# A minibinder against a LuxR family transcriptional regulator

The target is a LuxR family transcriptional regulator.

Target sequence: MKVILATRNRYLEYGLQQLLKEHSVILAREFFLPENRRYIPDFDESWLIISDGLLGRLMRCMFQGRHFLQLDAELLRDGEQISDAIHNGVWTYNSAARPLTMSEMVVMFGYVYRQSRPCRLASEMGINTKTVNTFLYTGMAKNGLYGVSVRRLVGA

Starting binder sequence: HDEEEEELEEKIFALFLEFMKKNKNAIFHLAYFMEAFEEFRKDPSPETRRRFRRELRELRRHMPRKDFKQLLRLLRKAR

The predicted pose of the binder on its target:
């Protein structure tokens, strides 16, 4: 199991890293970067996602087709809530869906959350802008979101 | 500019570590308060003021009074 911290609150980020130091903790803002696009997530990995209200929907879309549990960071008050959720929670897994690739997740995160222009993402990833747009549309299509603006993924 | 904010953040993180030694669940209340404080400082409005006051009350109820006063002194110096 790996933990993704997807929150804009740097103090919560720091506190959760200390609280969860026995786990493999990954910061979304450092992981979903263009330089990491070639990383291949383990197919059978379980992901604990702790996300805020801004990043919640984006994270759900990025992890479509993977095994994950999502917690609302704004509702956490006790470390036992995290332990309880891991043990007793209802994990999401749609085995019929195709998981997003790391490149697709990097593009979605960069375009939606970081508001990076496609040409900048293309330069940073070492690919052309048309390919960035393809990754964006493919990520949305894997979520069944045809004709929906990607920027509508902001929010819970 | 950014150097002064970095120095403040380092002091706040050091304070986080001290509070975690006493009560590791205090990190949640402290983090939510700091977020509300920064939002209010950045954009003073009735909404941000109300959130700031709410989170301040929550933090006070879940933090030793001495540590709470120490935090407030640090934040006043950063003004």
């Amino acid at each position: 199991m790996k933990v993704i911290l997807a929150t804009r609150n740097r103090y919560l980020e720091y506190g959760l890293q200390q609280l969860l130091k026995e786990h493999s903790v990954i910061l979304a803002r450092e992981f979903f970067l263009p330089e990491n696009r070639r990383y291949i997530p383990d197919f059978d990995e379980s992901w604990l996602i702790i996300s805020d209200g801004l990043l919640g929907r984006l994270m759900r879309c990025m992890f479509q087709g993977r095994h994950f549990l999502q917690l609302d960071a704004e509702l956490l008050r006790d470390g036992e809530q995290i332990s309880d959720a891991i043990h007793n929670g209802v994990w999401t897994y749609n085995s019929a869906a195709r998981p997003l690739t790391m490149s697709e997740m990097v593009v979605m995160f960069g375009y939606v959350y970081r508001q990076s222009r496609p040409c900048r993402l293309a330069s940073e990833m070492g690919i052309n802008t048309k390919t960035v747009n393809t990754f964006l549309y493919t990520g949305m299509a894997k979520n069944g979101l045809y004709g929906v603006s990607v920027r509508r993924l902001v929010g819970a | 500019h950014d150097e002064e904010e970095e120095e403040l953040e380092e002091k706040i993180f050091a304070l986080f570590l001290e509070f975690m030694k006493k009560n590791k669940n205090a990190i949640f209340h402290l983090a939510y308060f700091m977020e509300a404080f920064e939002e209010f400082r950045k954009d003073p409005s009735p909404e941000t003021r109300r959130r700031f006051r709410r989170e301040l009350r929550e933090l006070r109820r879940h933090m030793p009074r001495k540590d709470f006063k120490q935090l407030l002194r640090l934040l006043r110096k950063a003004r």

All structures here are computed, and every change in binding is a prediction rather than a measurement.

## Around target R10, Y11 and G15

The first mutant is E9Y, in the binder's first helix, where the glutamate forms a salt bridge with target R10. The mutation is predicted to be neutral, and the starting sequence remains the working design. The tyrosine finds no steady partner, and binder I12 slips away from target Y11. The salt bridge therefore seems dispensable, perhaps because exposed ion pairs must compete with water.

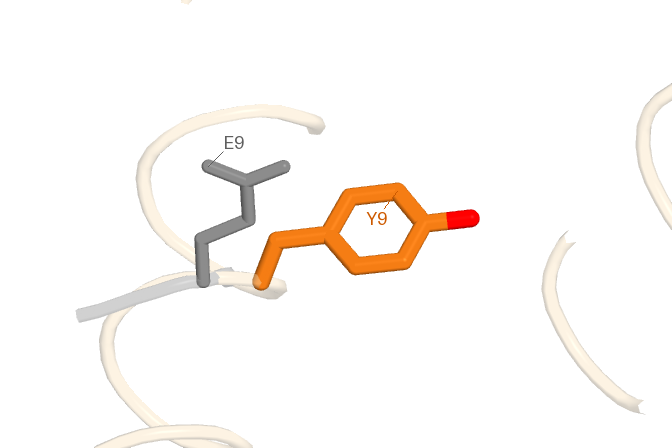
E9Y, with the old binder laid onto the new pose and no target residue near enough to draw; close-ups show the old side chain in gray, the new in orange and target residues in blue. Throughout, dashed lines are the polar contacts of just the one model drawn; only those that persist from model to model count as bonds in the text.

In the binder's second helix, I27 rests against target G15. Shortening it with I27A is disfavored by the calculation, so isoleucine stays. Alanine still touches G15, but binder I12 and F16 lose target Y11, and binder L17 loses target Q18. Glycine leaves room on a helix surface, and a lone methyl group may fill too little of it.

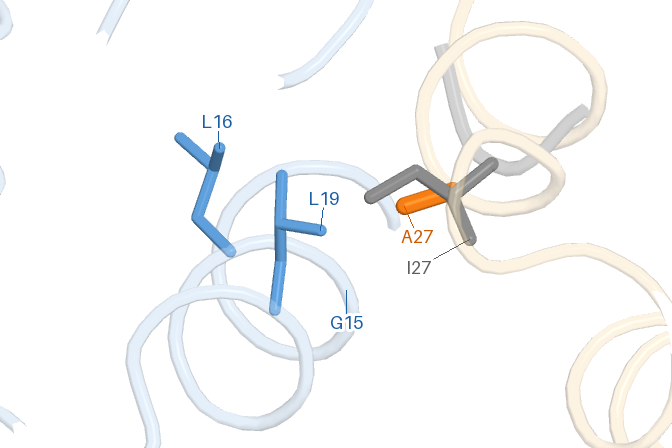
I27A with target G15, L16 and L19.

M34Q alters a second-helix residue that lies against the ring of target Y11. Predicted affinity decreases, and the mutation is dropped. Glutamine still reaches Y11, and binder M20 joins it there, but binder E9, I12 and F13 each lose a contact. The two side chains are similar in length, so the likely problem is a polar amide where the ring prefers nonpolar company.

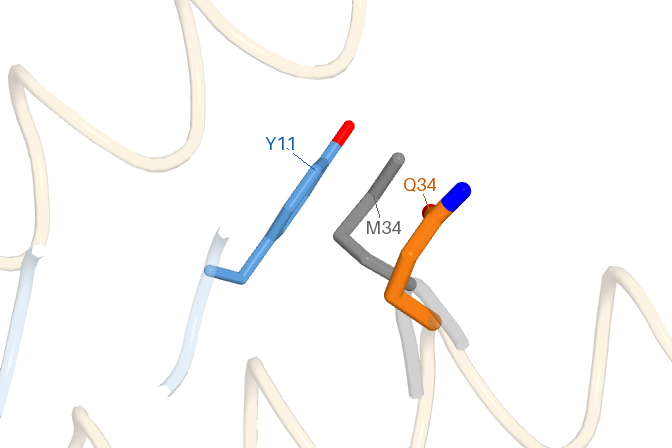
M34Q with target Y11.

I27V returns to the binder residue over target G15 and removes a single carbon. The result is a predicted gain, and this mutant becomes the working design. Valine keeps the G15 contact, and binder M20 now touches G15 too. Taken with the alanine result, this suggests a matter of fit: valine may be large enough to cover the glycine yet compact enough to let a neighbor approach.

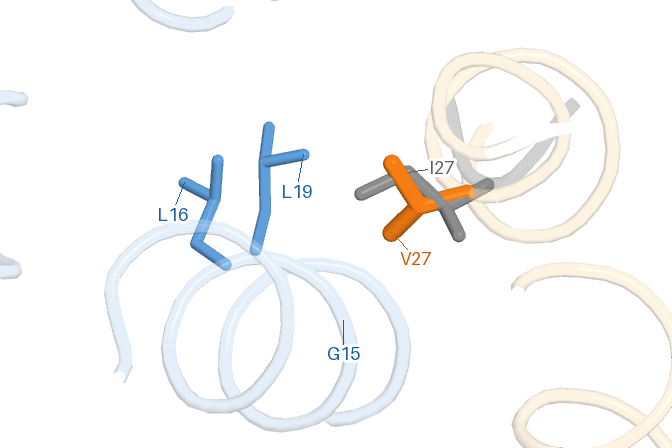
I27V with target G15, L16 and L19.

Farther along the second helix, E38 both hydrogen-bonds to target Y11 and leans against it. E38S is predicted to destabilize the complex and is set aside. Serine makes no lasting contact with the target. Although it can form hydrogen bonds, it is probably too short to reach the tyrosine from here.

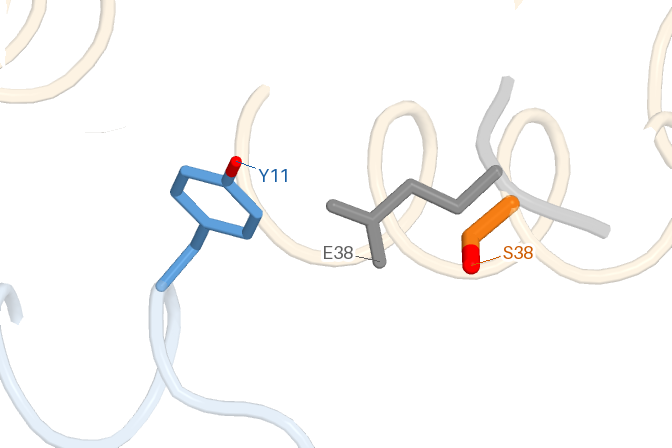
E38S with target Y11.

## The target's leucine patch and adjoining loops

Binder F28, in the second helix, sits among the target's helical L12, L16 and L19 and the stretch from L76 to G79. Enlarging the ring with F28W gives a predicted loss, so phenylalanine is retained. Tryptophan keeps most of these neighbors and trades G79 for target I82, while binder E38 no longer lies against target Y11. The larger ring may fit only by nudging the helix out of place.

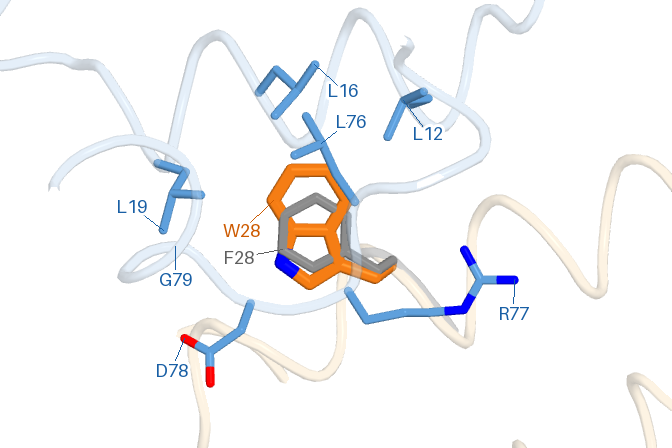
F28W with target L12, L16, L19, L76, R77, D78 and G79.

One turn later, binder Y32 hydrogen-bonds to the backbone of target A73 and L76, and meets target R77 through both a hydrogen bond and close packing. Y32G is strongly disfavored by the calculation and goes no further. Glycine only grazes target N9, and binder E38 again loses its packing with target Y11. The tyrosine probably anchors the binder to this loop. Glycine also tends to loosen a helix, which could add to the cost.

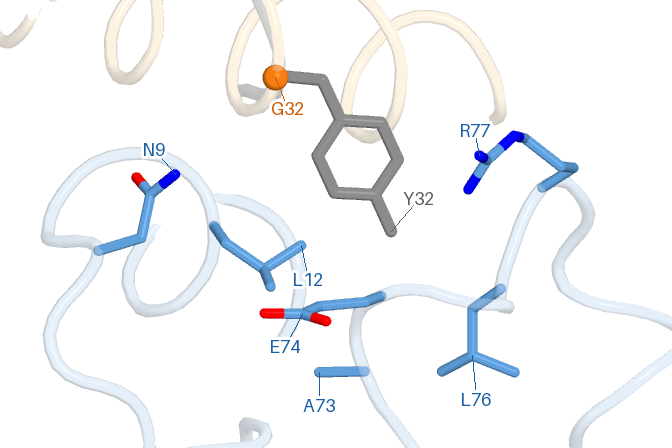
Y32G with target N9, L12, A73, E74, L76 and R77.

The next mutant is A31K. The binder's alanine nestles against target Y11 and L12, with a backbone hydrogen bond to target N9. Predicted affinity decreases sharply, and the working design is unchanged. The calculation cannot place this mutant reliably, so its contacts are unknown. A long, charged side chain plausibly has nowhere to go in a space that suits a methyl group.

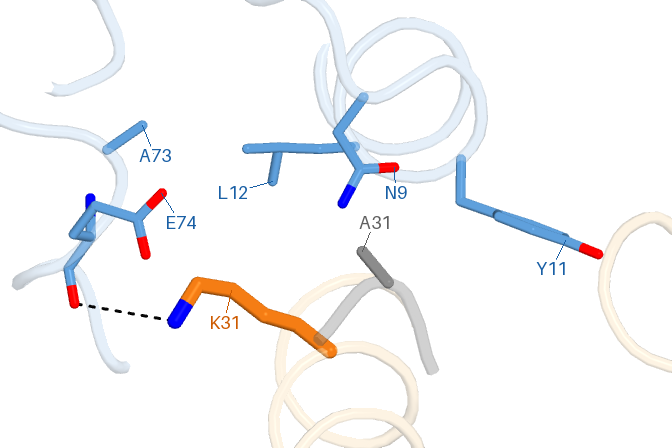
A31K with target N9, Y11, L12, A73 and E74.

F28H puts a smaller, more polar ring where the binder's phenylalanine meets the target's leucines and the L76 to G79 stretch. It brings a large predicted loss and is discarded. Again no trustworthy binding arrangement emerges. Histidine likely covers the leucines poorly, and burying its nitrogens without hydrogen-bond partners would be costly.

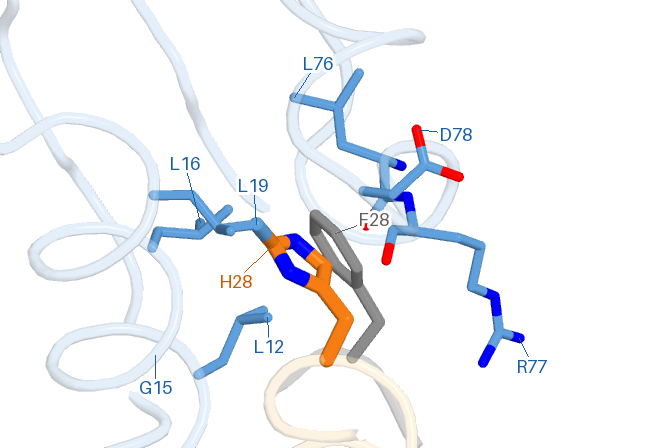
F28H with target L12, G15, L16, L19, L76, R77 and D78.

With A31G, the binder gives up the methyl group that touches target Y11 and L12. This is predicted to be deleterious, so alanine stays. The backbone hydrogen bond to target N9 survives, and binder Y32 picks up target E74, but position 31 loses Y11 and L12. Together with the lysine mutant, this points to a small nonpolar space that is best filled without crowding.

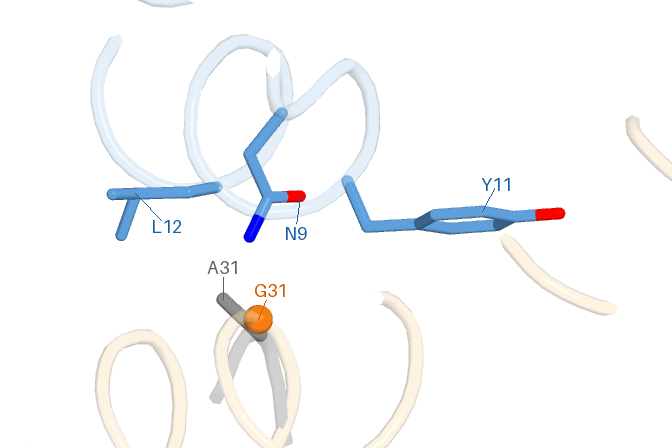
A31G with target N9, Y11 and L12.

F28Y adds only a hydroxyl to the binder ring seated in the leucine patch. The calculation disfavors it, and it is not kept. Tyrosine loses target L19 and G79, and the hydrogen bond from binder N25 to target D78 disappears. All three replacements add a polar group and change the ring's dimensions, so the site appears to prefer both the shape and the purely hydrocarbon character of phenylalanine.

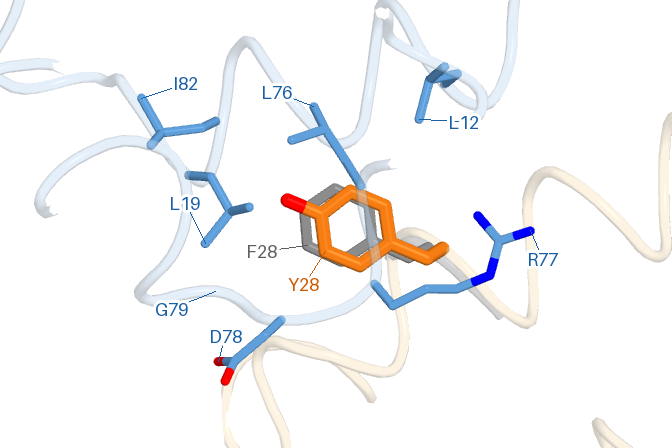
F28Y with target L12, L19, L76, R77, D78, G79 and I82.

## Along target Y11 and Y14

Back in the binder's first helix, F13 contacts both target Y11 and Y14. Predicted affinity falls with F13I, leaving the working design as it is. Isoleucine still touches both tyrosines, but binder E38 loses its hydrogen bond and its packing with Y11. A branched side chain may support the tyrosines less well than a flat ring, showing that the same neighbors need not mean the same fit.

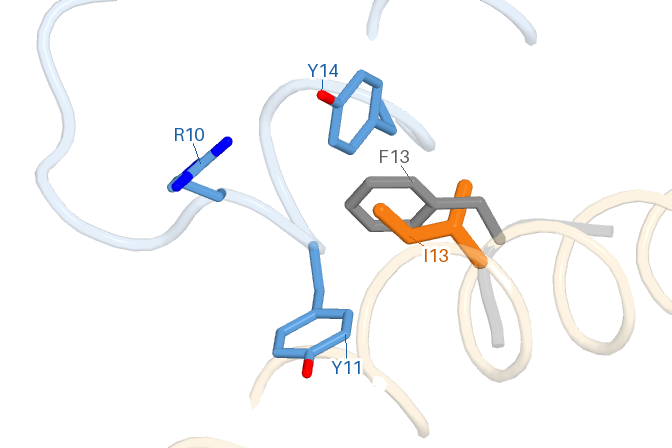
F13I with target R10, Y11 and Y14.

M34L replaces the binder methionine beside target Y11 with another nonpolar residue. It is predicted to stabilize the complex and joins V27 in the working design. Leucine keeps the Y11 contact while the surroundings adjust: binder E35 hydrogen-bonds to target N9, binder H29 meets target R77, and binder M20 moves from target G15 to Y14. The salt bridge from binder E9 to target R10 is lost, as is binder L17's contact with target Q18. Leucine may help because it offers the nonpolar surface that glutamine lacks, with less flexibility than methionine.

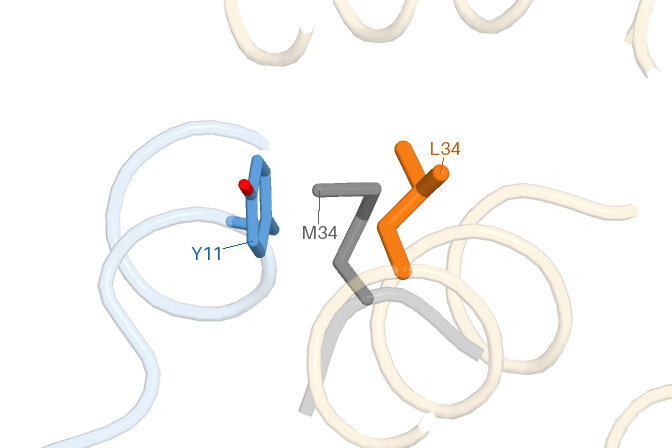
M34L with target Y11.

Binder K22, late in the first helix, has no regular partner on the target. K22R leaves predicted affinity essentially unchanged and is not carried forward. Arginine finds no partner either, as might be expected when one positive side chain replaces another away from the contact surface.

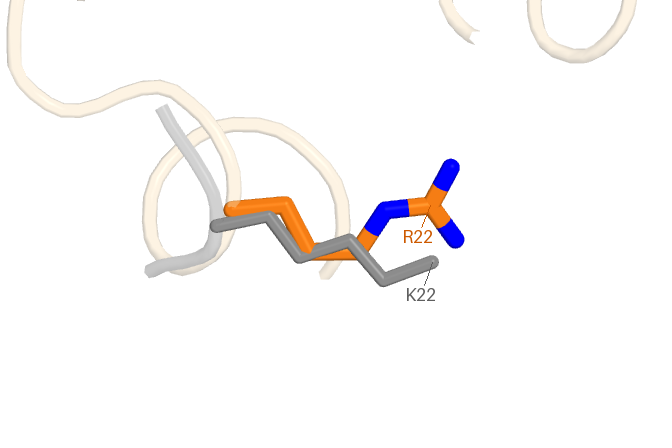
K22R, with no target residue near enough to draw.

F16W enlarges a first-helix ring that lies against target Y11 and Y14. The mutation is predicted to be strongly deleterious, and phenylalanine remains. Tryptophan touches Y14 and target G15 but loses Y11. Binder I12 also loses Y11, and binder M20 loses Y14. The bulkier ring probably cannot occupy the same space and disturbs the packing on either side.

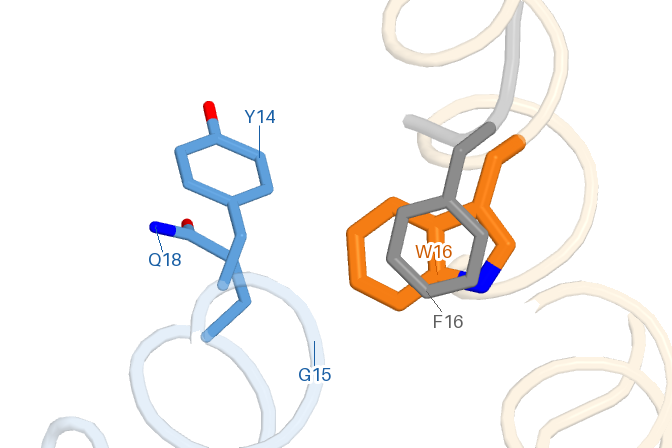
F16W with target Y14, G15 and Q18, the old binder laid onto the new pose.

M20V shortens the binder side chain that now reaches target Y14 from the first helix. The outcome is a predicted loss, so methionine is kept. Valine has no steady contact with the target. It likely lacks the reach needed here, and its branching near the backbone is also less suited to a helix.

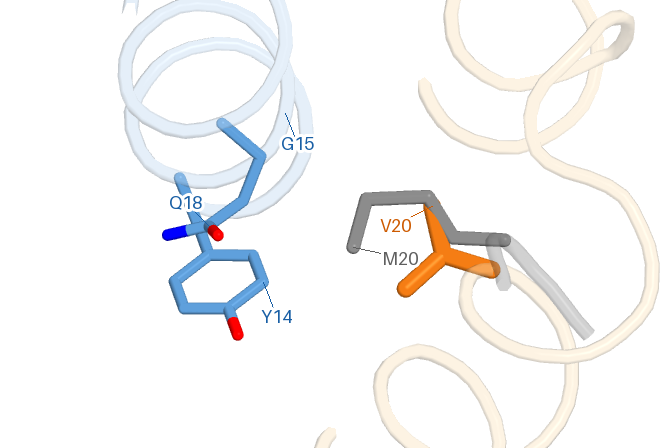
M20V with target Y14, G15 and Q18.

## The interface as a whole

The best design carries I27V and M34L. The calculation strongly favors it over the starting binder and models its interface with confidence.

Final binder sequence: HDEEEEELEEKIFALFLEFMKKNKNAVFHLAYFLEAFEEFRKDPSPETRRRFRRELRELRRHMPRKDFKQLLRLLRKAR

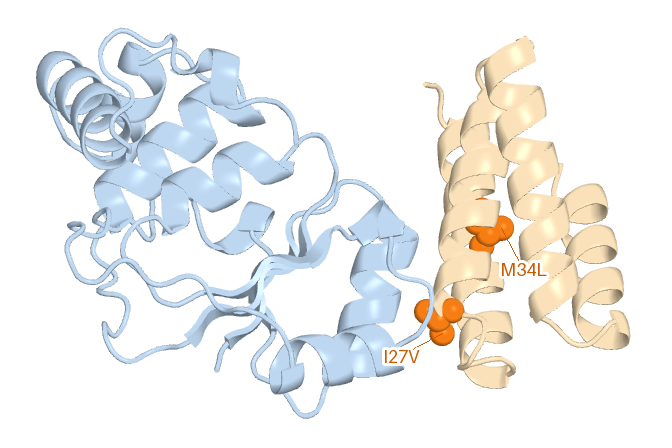
The final complex, with the target in pale blue, the binder in pale orange and the side chains that differ from the start as orange spheres.

The predictions favor a binder that surrounds target Y11 and Y14 with well-fitted nonpolar side chains: phenylalanine at binder positions 13 and 16, a long methionine at 20 and leucine at 34. Binder E38 supplies a polar partner for Y11 and, in the final model, a salt bridge to target R10.

At the target's leucine patch and loops, they favor binder F28 among the leucines, a small A31 against Y11 and L12, and Y32 hydrogen-bonded to the backbone of A73 and L76. Valine is the preferred residue among those tried at binder position 27, although it has no steady target contact in the final model, so its benefit may be indirect. Binder positions 9 and 22 tolerate the substitutions tried.

The changes predicted to be worth avoiding are extra bulk at binder positions 16, 28 and 31, polar groups at 28 and 34, loss of the ring at 13, and side chains too short to do the job at 20, 27, 31, 32 and 38.